Side-chain recognition between a minibinder and a head-to-tail stopper

The target was a head-to-tail stopper protein, or possibly one domain of it. Its binding site spanned strands and loops, mixing hydrophobic side chains with charged groups and exposed backbone.

Target sequence: MSFGASTVTFVVHTDGATPGELGTYPQVKTEVSAPGCRHRPLTFQETAELQFDVATQIWKTTLPVGEYSPTLLSQIRAVQPDDTIRVDGVEYSIIGGVQIFDDFAGPFKATIISKRHIG

Starting binder, 90 residues: WNLRSYRRLLQRQFMMMRGGMSRRDMMRMMMMMRRLRQLLRRYYRVRRRMQQQGGQNQEDLEQQQEMLLVMVLEQAQQIYRFIRRWRRNQ

A model of the two together, with the target as the first chain:
């Protein structure tokens, strides 16, 4: 099943292969791409409770995680709550991580709420 | 994962940190957790209304649900960042 035609690229931080100074592993950035996503802006009526500056847009992304390999799913599960994604060359900051939904057959859908700073 | 699981994770981490927190940090964290719980109650109330109304007012309710979801996630993110910053400074 596919939710759309967007590809979402996650920036994933992993340990490097070679320990650095002091015997610790430096973090290495890798990119993980997840196809078949719907990525759309959210619009709200302005309220005192939800105030973003005018340069901020909120986006919702839906991913068909039930169609992904176990390796890709594992990489998506490792995404941190404030990591970034890139869609069509635009970077977005994740809010609250990746929300994964299960049905009786396992994970079938995930959602991401993110923000884009224009400017 | 779901929003209740995420809240429980944050609450568990807060409980483990309590012994080492200043009074000011404790009060700030408690207020943020209280607000998160209140936002979650509102979010799930809207979801229940969407299920009960059988499609009536769905556009308005969906918009309310999405707004509340964003507010819940923003509050949770503030708590997450507070925990991460506090742990870095220990």
């Amino acid at each position: 099943m596919s939710f759309g035609a967007s590809t979402v690229t996650f920036v994933v931080h992993t340990d490097g292969a070679t320990p650095g100074e002091l015997g610790t592993y430096p973090q290495v950035k890798t990119e993980v791409s997840a196809p078949g996503c719907r990525h759309r802006p959210l619009t709200f009526q302005e309220t005192a409770e939800l105030q973003f500056d005018v340069a901020t847009q909120i986006w919702k992304t839906t991913l068909p995680v039930g169609e992904y390999s176990p390796t890709l799913l594992s990489q998506i599960r490792a995404v941190q709550p404030d990591d970034t994604i890139r869609v069509d060359g635009v970077e977005y900051s994740i809010i609250g991580g990746v929300q994964i939904f299960d049905d009786f057959a396992g994970p079938f859908k995930a959602t991401i709420i993110s923000k884009r700073h224009i400017g | 994962w779901n929003l209740r699981s995420y809240r429980r994770l944050l609450q568990r981490q807060f409980m483990m940190m309590r012994g080492g927190m200043s009074r000011r940090d404790m009060m700030r964290m408690m207020m943020m957790m209280r607000r998160l719980r209140q936002l979650l109650r509102r979010y799930y109330r809207v979801r229940r209304r969407m299920q009960q109304q059988g499609g009536q007012n769905q556009e308005d309710l969906e918009q309310q649900q999405e707004m509340l979801l964003v507010m819940v996630l923003e509050q949770a993110q503030q708590i997450y960042r507070f925990i991460r910053r506090w742990r870095r400074n220990q």

All structures and binding outcomes described here were computed rather than measured. The binder met the target mainly through its third helix. Each candidate carried one or two swaps in the parent sequence, meaning the best design so far, and swaps were carried forward only when they improved predicted binding.

1. Binder Arg35 to Tyr was combined with Gln77 to Tyr. Arg35, in helix 2, had grazed target Glu49. Gln77, in helix 3, had hydrogen-bonded to the backbone of target Pro81, Ile94 and Gly96 and rested against Asp82 and Ile95. The candidate was a much poorer predicted binder, with no reliable bound structure. Tyrosine probably could not reproduce the amide's hydrogen bonds, although neither swap was tested alone.

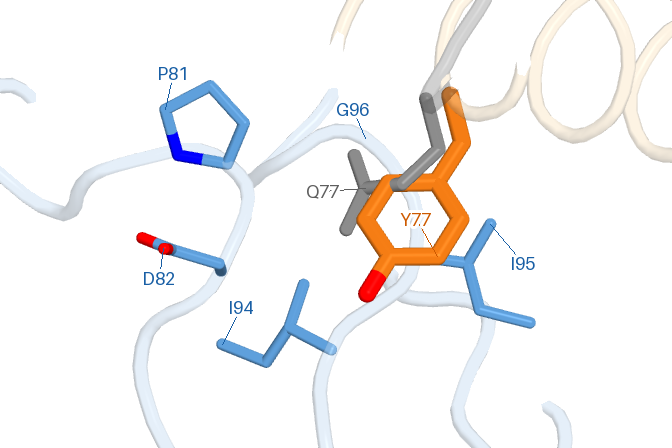
Binder Gln77 (gray) to Tyr (orange), with target Pro81, Asp82, Ile94, Ile95 and Gly96 in blue. Dashes in these pictures mark polar contacts in a single prediction; the description keeps to bonds found in a majority of the models.

2. Binder Leu3 to Asn changed a helix 1 residue that brushed target Gln99, while Gln63 to Val changed a helix 3 residue hydrogen-bonded to the backbone of target Thr43. A poorer predicted binder resulted. Asn3 made no lasting contact, and Val63 only skimmed target Thr43 and Phe44. Binder Tyr6 and Gln77 also lost packing, and a new bond from the binder's Trp1 backbone to target Gln99 apparently did not compensate.

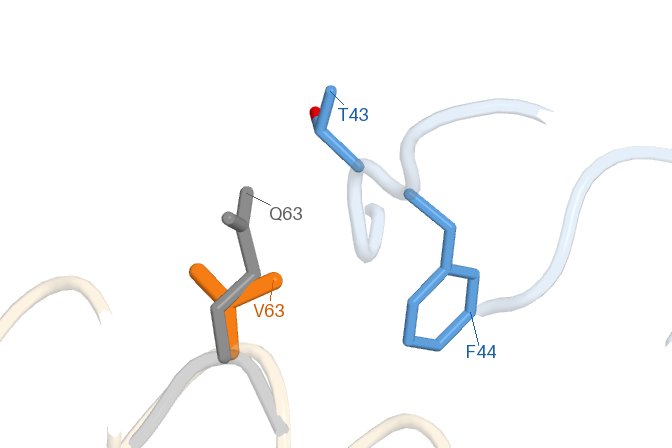
Binder Gln63 to Val, beside target Thr43 and Phe44.

3. In binder helix 3, Leu69 to Ala accompanied Arg81 to Pro. The leucine had lain against target Ile113, and the arginine had formed a salt bridge with target Asp82. This was a far poorer predicted binder and could not be placed with confidence. Proline may have disrupted the helix, and alanine offered less hydrophobic surface.

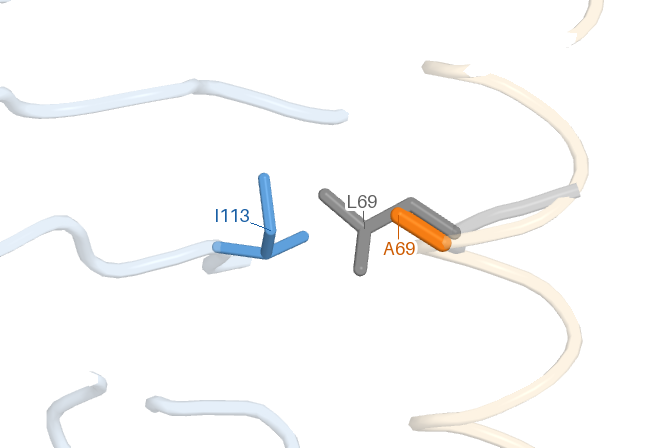
Binder Leu69 to Ala, with target Ile113.

4. Binder Glu66 to Gln and Tyr80 to Glu both fell in helix 3. Glu66 had paired with target Arg40 and Lys60 and touched Phe44, while Tyr80 had covered target Pro81 and Asp82. Together the swaps gave a much poorer predicted binder, of uncertain placement. Either could have hurt, since one removed a complementary charge and the other put an acid near an acid.

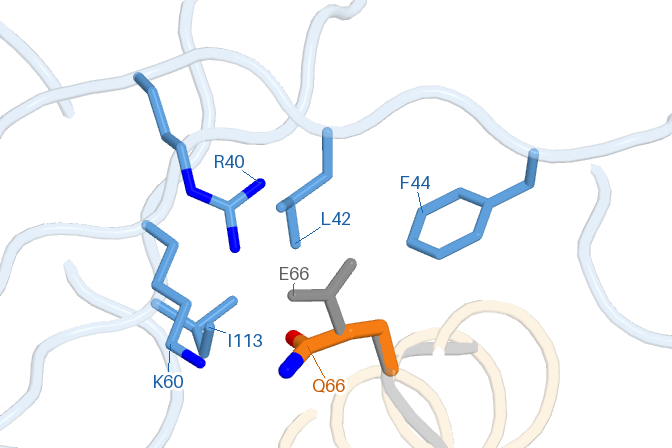
Binder Glu66 to Gln, near target Arg40, Phe44 and Lys60.

5. Binder Tyr80 to Ser, made alone, replaced the ring lying against target Pro81 and Asp82. The candidate was a poorer predicted binder. Serine found no stable partner, binder Tyr6 lost its packing, and binder Gln77 lost its bond to target Pro81. The ring therefore seemed to support neighboring contacts as well as its own.

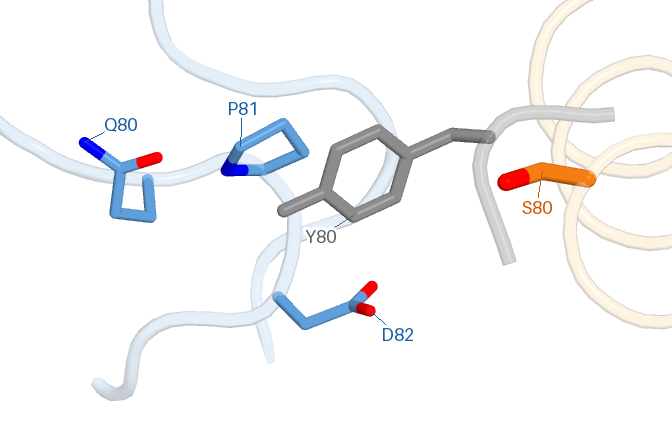
Binder Tyr80 to Ser, with target Gln80, Pro81 and Asp82.

6. Binder Tyr6 to Met altered the helix 1 contact with target Pro81 and Gly96. The result was a comparable predicted binder, so the parent sequence stood. Methionine only brushed target Gln99, and binder Glu74 lost its salt bridge to target Lys115. Binder Trp1 now lay against target Pro81, perhaps standing in for the tyrosine.

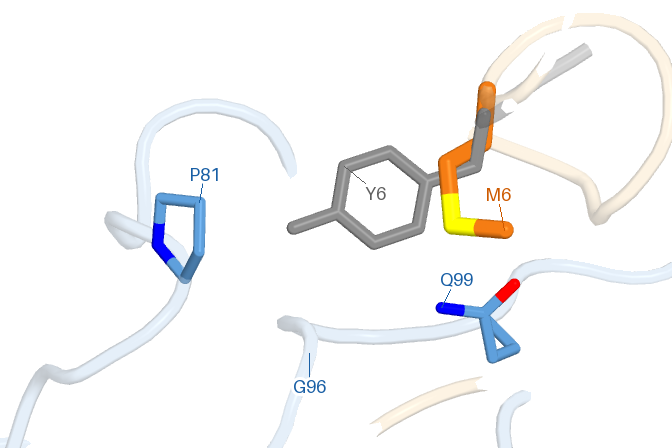
Binder Tyr6 to Met, with target Pro81, Gly96 and Gln99.

7. Binder Tyr80 to Phe was paired with Arg84 to Tyr, one helical turn away. Tyr80 had contacted target Pro81 and Asp82, and Arg84 had formed a salt bridge with that aspartate. The pair produced a far poorer predicted binder with no dependable complex. Loss of the hydroxyl, the positive charge or both may have been responsible.

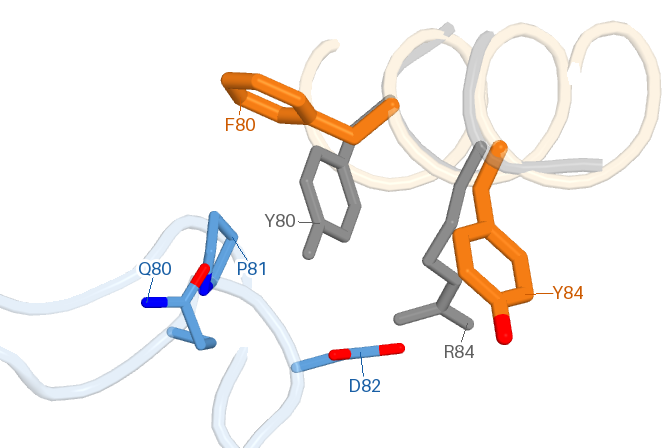
Binder Tyr80 to Phe and Arg84 to Tyr, near target Gln80, Pro81 and Asp82.

8. Binder Val70 to Ile added one carbon to a helix 3 side chain seated against target Phe44, Phe52 and Ile58. This candidate was a much poorer predicted binder, and its bound position was uncertain. Because both residues are hydrophobic and beta-branched, limited room was a plausible explanation.

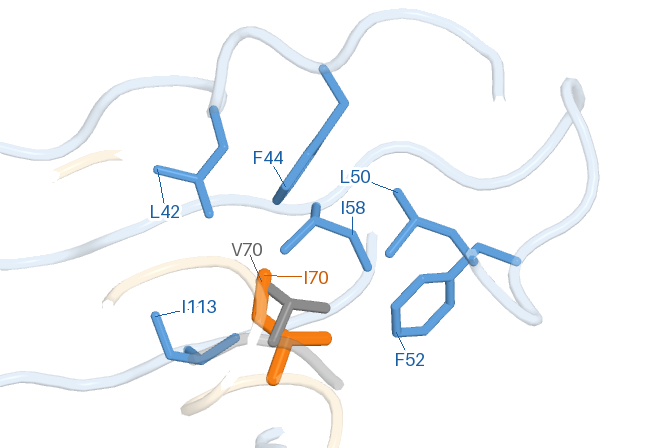
Binder Val70 to Ile, among target Leu42, Phe44, Phe52 and Ile58.

9. Binder Trp1 to Gln changed the amino-terminal loop residue, which had lightly touched target Val98, Gln99 and Ile100. The candidate was a better predicted binder and became the parent sequence. Glutamine kept those glancing contacts and added another with target Arg77, too little to explain the gain.

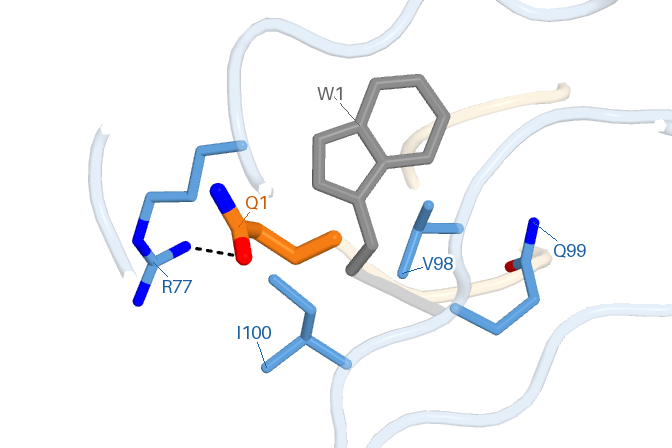
Binder Trp1 to Gln, with target Arg77, Val98, Gln99 and Ile100.

10. Binder Gln63 to Tyr came with Met71 to Leu, also in helix 3. In the current parent sequence, Gln63 only grazed target Phe44, and Met71 rested on target Glu49 and Leu50. A better predicted binder emerged, and both swaps were carried forward. Tyr63 lay against target Phe44 and hydrogen-bonded to the backbone of target Gln45. Leu71 kept methionine's partners, while binder Val70 lost contact with target Phe52. Tyrosine's combination of ring and hydroxyl offered a likely reason, but leucine's share could not be separated.

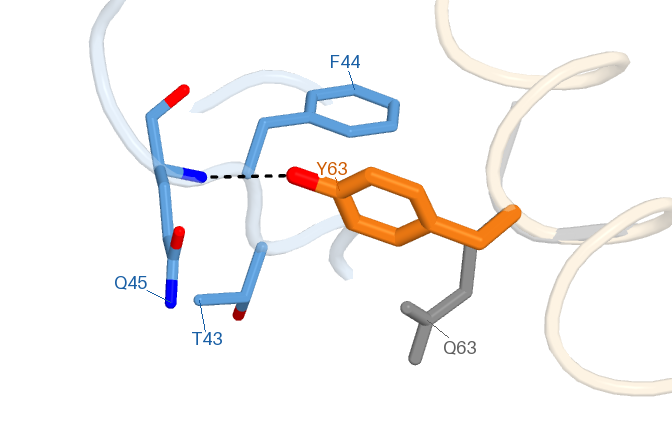
Binder Gln63 to Tyr, beside target Thr43, Phe44 and Gln45.

11. Binder Tyr80 to Asn put a small amide in place of the ring covering target Pro81 and Asp82. It made a much poorer predicted binder, lacking a trustworthy bound structure. As with serine, a short polar group seemed unable to replace the ring's broad surface.

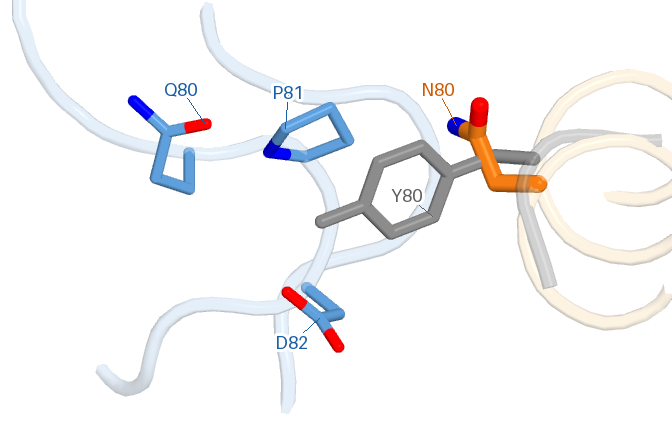
Binder Tyr80 to Asn, with target Gln80, Pro81 and Asp82.

12. Binder Leu69 to Thr and Val70 to Phe changed neighbors that had touched target Ile113 and Phe44, respectively. The candidate was a far poorer predicted binder and had no settled placement. Crowding at position 70 would fit the isoleucine result, though threonine's polarity and weaker helix preference may also have mattered.

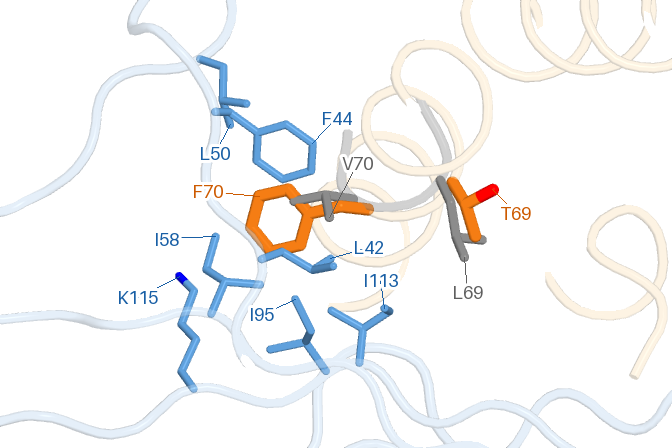
Binder Leu69 to Thr and Val70 to Phe, near target Phe44, Ile58 and Ile113.

13. Binder Arg35 to Lys was joined by Gln77 to Arg. Arg35 had skimmed target Glu49, whereas Gln77 had bonded to the target backbone at Pro81, Ile94 and Gly96. The outcome was a much poorer predicted binder, without a reliable complex. Like tyrosine, arginine probably fitted this backbone less well than an amide that both donates and accepts hydrogen bonds, but position 35 had changed both times.

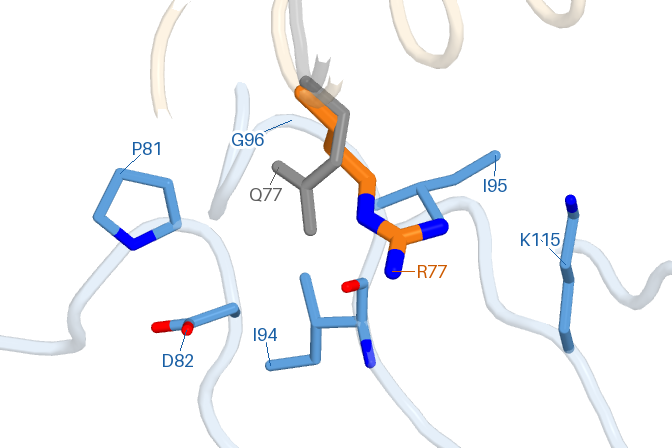
Binder Gln77 to Arg, with target Pro81, Asp82, Ile94 and Gly96.

14. Binder Glu74 to Leu replaced a helix 3 acid that touched target Ile95 and paired with target Lys115. Neither a better nor a poorer predicted binder, the candidate was not retained. Leucine kept the Ile95 contact, and a new salt bridge between binder Arg35 and target Glu49 may have offset the lost one.

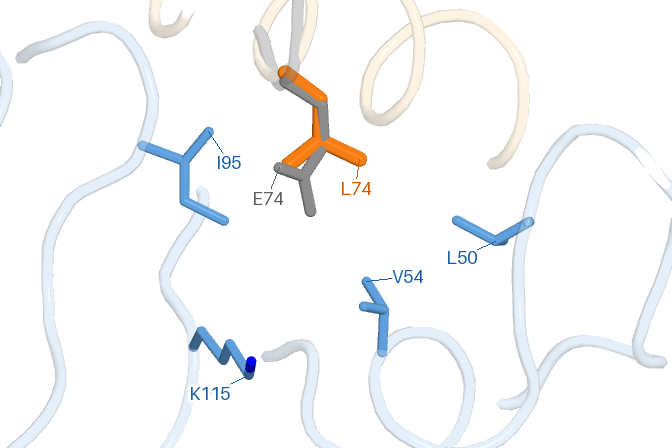
Binder Glu74 to Leu, near target Leu50, Val54, Ile95 and Lys115.

15. Binder Tyr6 to Leu was combined with Arg42 to Glu in helix 2. The tyrosine had leaned on target Pro81 and Gly96, and the arginine had paired with target Glu49. This proved a far poorer predicted binder, with no clear binding arrangement. Since position 6 had earlier tolerated methionine, repulsion from target Glu49 was the likelier cause, though it was not isolated.

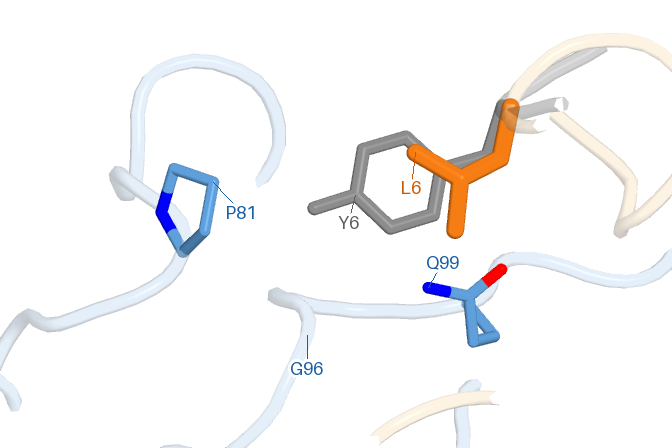
Binder Tyr6 to Leu, with target Pro81, Gly96 and Gln99.

16. Binder Glu66 to Asp shortened the acid that bridged target Arg40 and Lys60 and touched Leu42 and Phe44. It gave a roughly equivalent predicted binder, leaving the parent sequence unchanged. Aspartate kept these partners, suggesting that charge mattered more than length. Elsewhere, binder Val70 gained contact with target Ile113, and binder Glu74 lost contact with target Ile95.

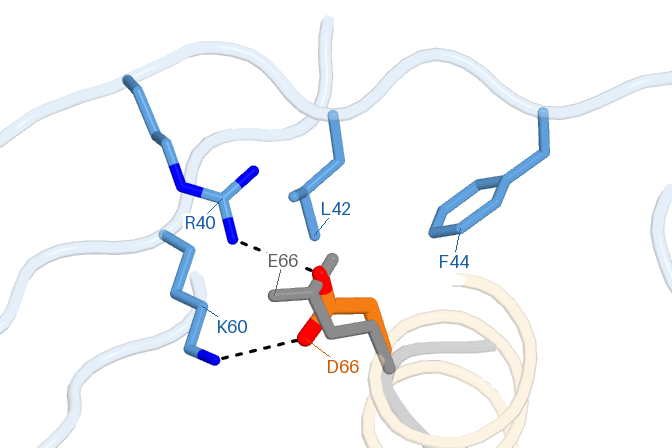
Binder Glu66 to Asp, with target Arg40, Leu42, Phe44 and Lys60.

17. Binder Tyr63 to Trp accompanied Glu74 to Met. Tyr63 had engaged target Phe44 and the Gln45 backbone, and Glu74 had met target Ile95 and Lys115. A much poorer predicted binder followed. Trp63 only grazed target Thr43 and Gln45, and binder Glu66 lost contact with target Phe44. Binder Met74 and Val70 now reached target Phe52, and binder Leu73 reached target Gln99. Given the tolerance of leucine at position 74, looser packing around Phe44 was the more probable cause, although methionine may have contributed.

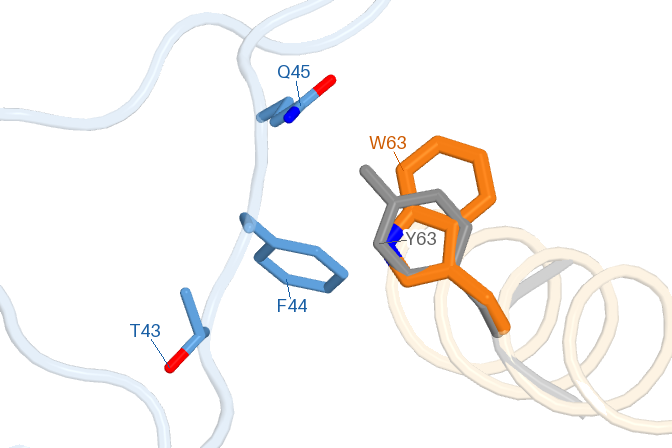
Binder Tyr63 to Trp, beside target Thr43, Phe44 and Gln45.

18. Binder Arg35 to Lys was paired with Leu73 to Val in helix 3. Arg35 had brushed target Glu49, and Leu73 had spanned target Ile95, Gly96 and Ile113. The candidate was a far poorer predicted binder and could not be reliably positioned. Valine may have been too short for this patch, but the lysine was never tested alone.

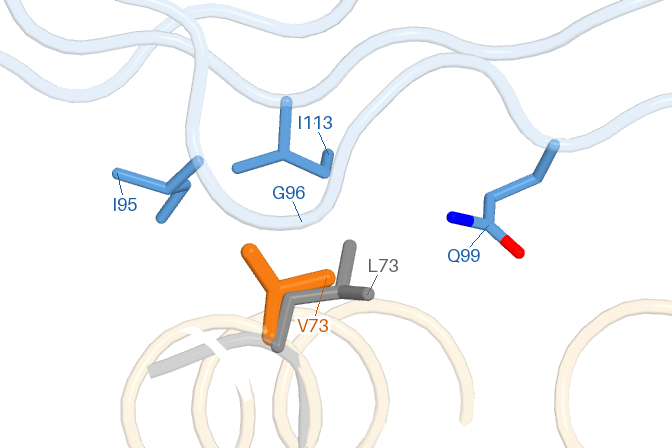
Binder Leu73 to Val, among target Ile95, Gly96, Gln99 and Ile113.

The best design was candidate 10, carrying Trp1 to Gln, Gln63 to Tyr and Met71 to Leu. It was a much better predicted binder than the starting design, and its interface was modelled with confidence.

Final binder: QNLRSYRRLLQRQFMMMRGGMSRRDMMRMMMMMRRLRQLLRRYYRVRRRMQQQGGQNQEDLEYQQEMLLVLVLEQAQQIYRFIRRWRRNQ

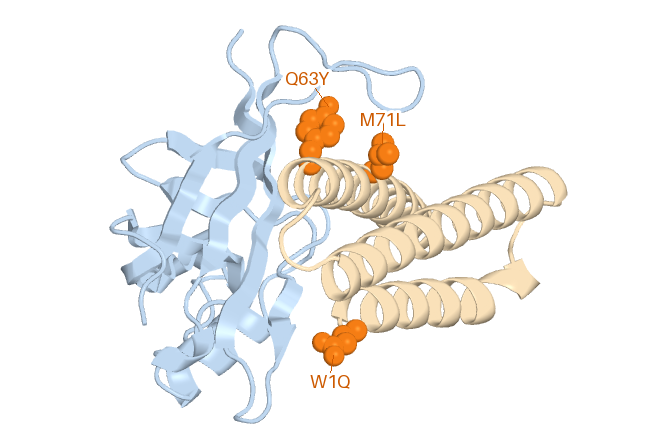
The final complex, with the target in pale blue, the binder in pale orange and the side chains that differ from the start as orange spheres.

Against this target, the predictions favored a helix with a closely fitted hydrophobic middle: binder Met67, Leu69, Val70, Leu71 and Leu73 over target Phe44, Leu50, Ile95 and Ile113. On either side they favored tyrosine, at binder position 63 against target Phe44 and at position 80 against target Pro81, with binder Gln77 bonding to exposed target backbone. They also favored complementary charges, with an acid at binder position 66 facing target Arg40 and Lys60, and binder Arg42 and Arg84 facing target Glu49 and Asp82. Glutamine was preferred to tryptophan at binder position 1, and Met6, Asp66 and Leu74 were each tolerated.

The clearest changes to avoid were enlarging binder Val70 and replacing Tyr80 with a small polar residue. Paired swaps also argued, less directly, against shortening Leu69 or Leu73, replacing Gln77 with a bulkier residue, putting tryptophan at position 63, removing or reversing those complementary charges, and placing proline in the binding helix.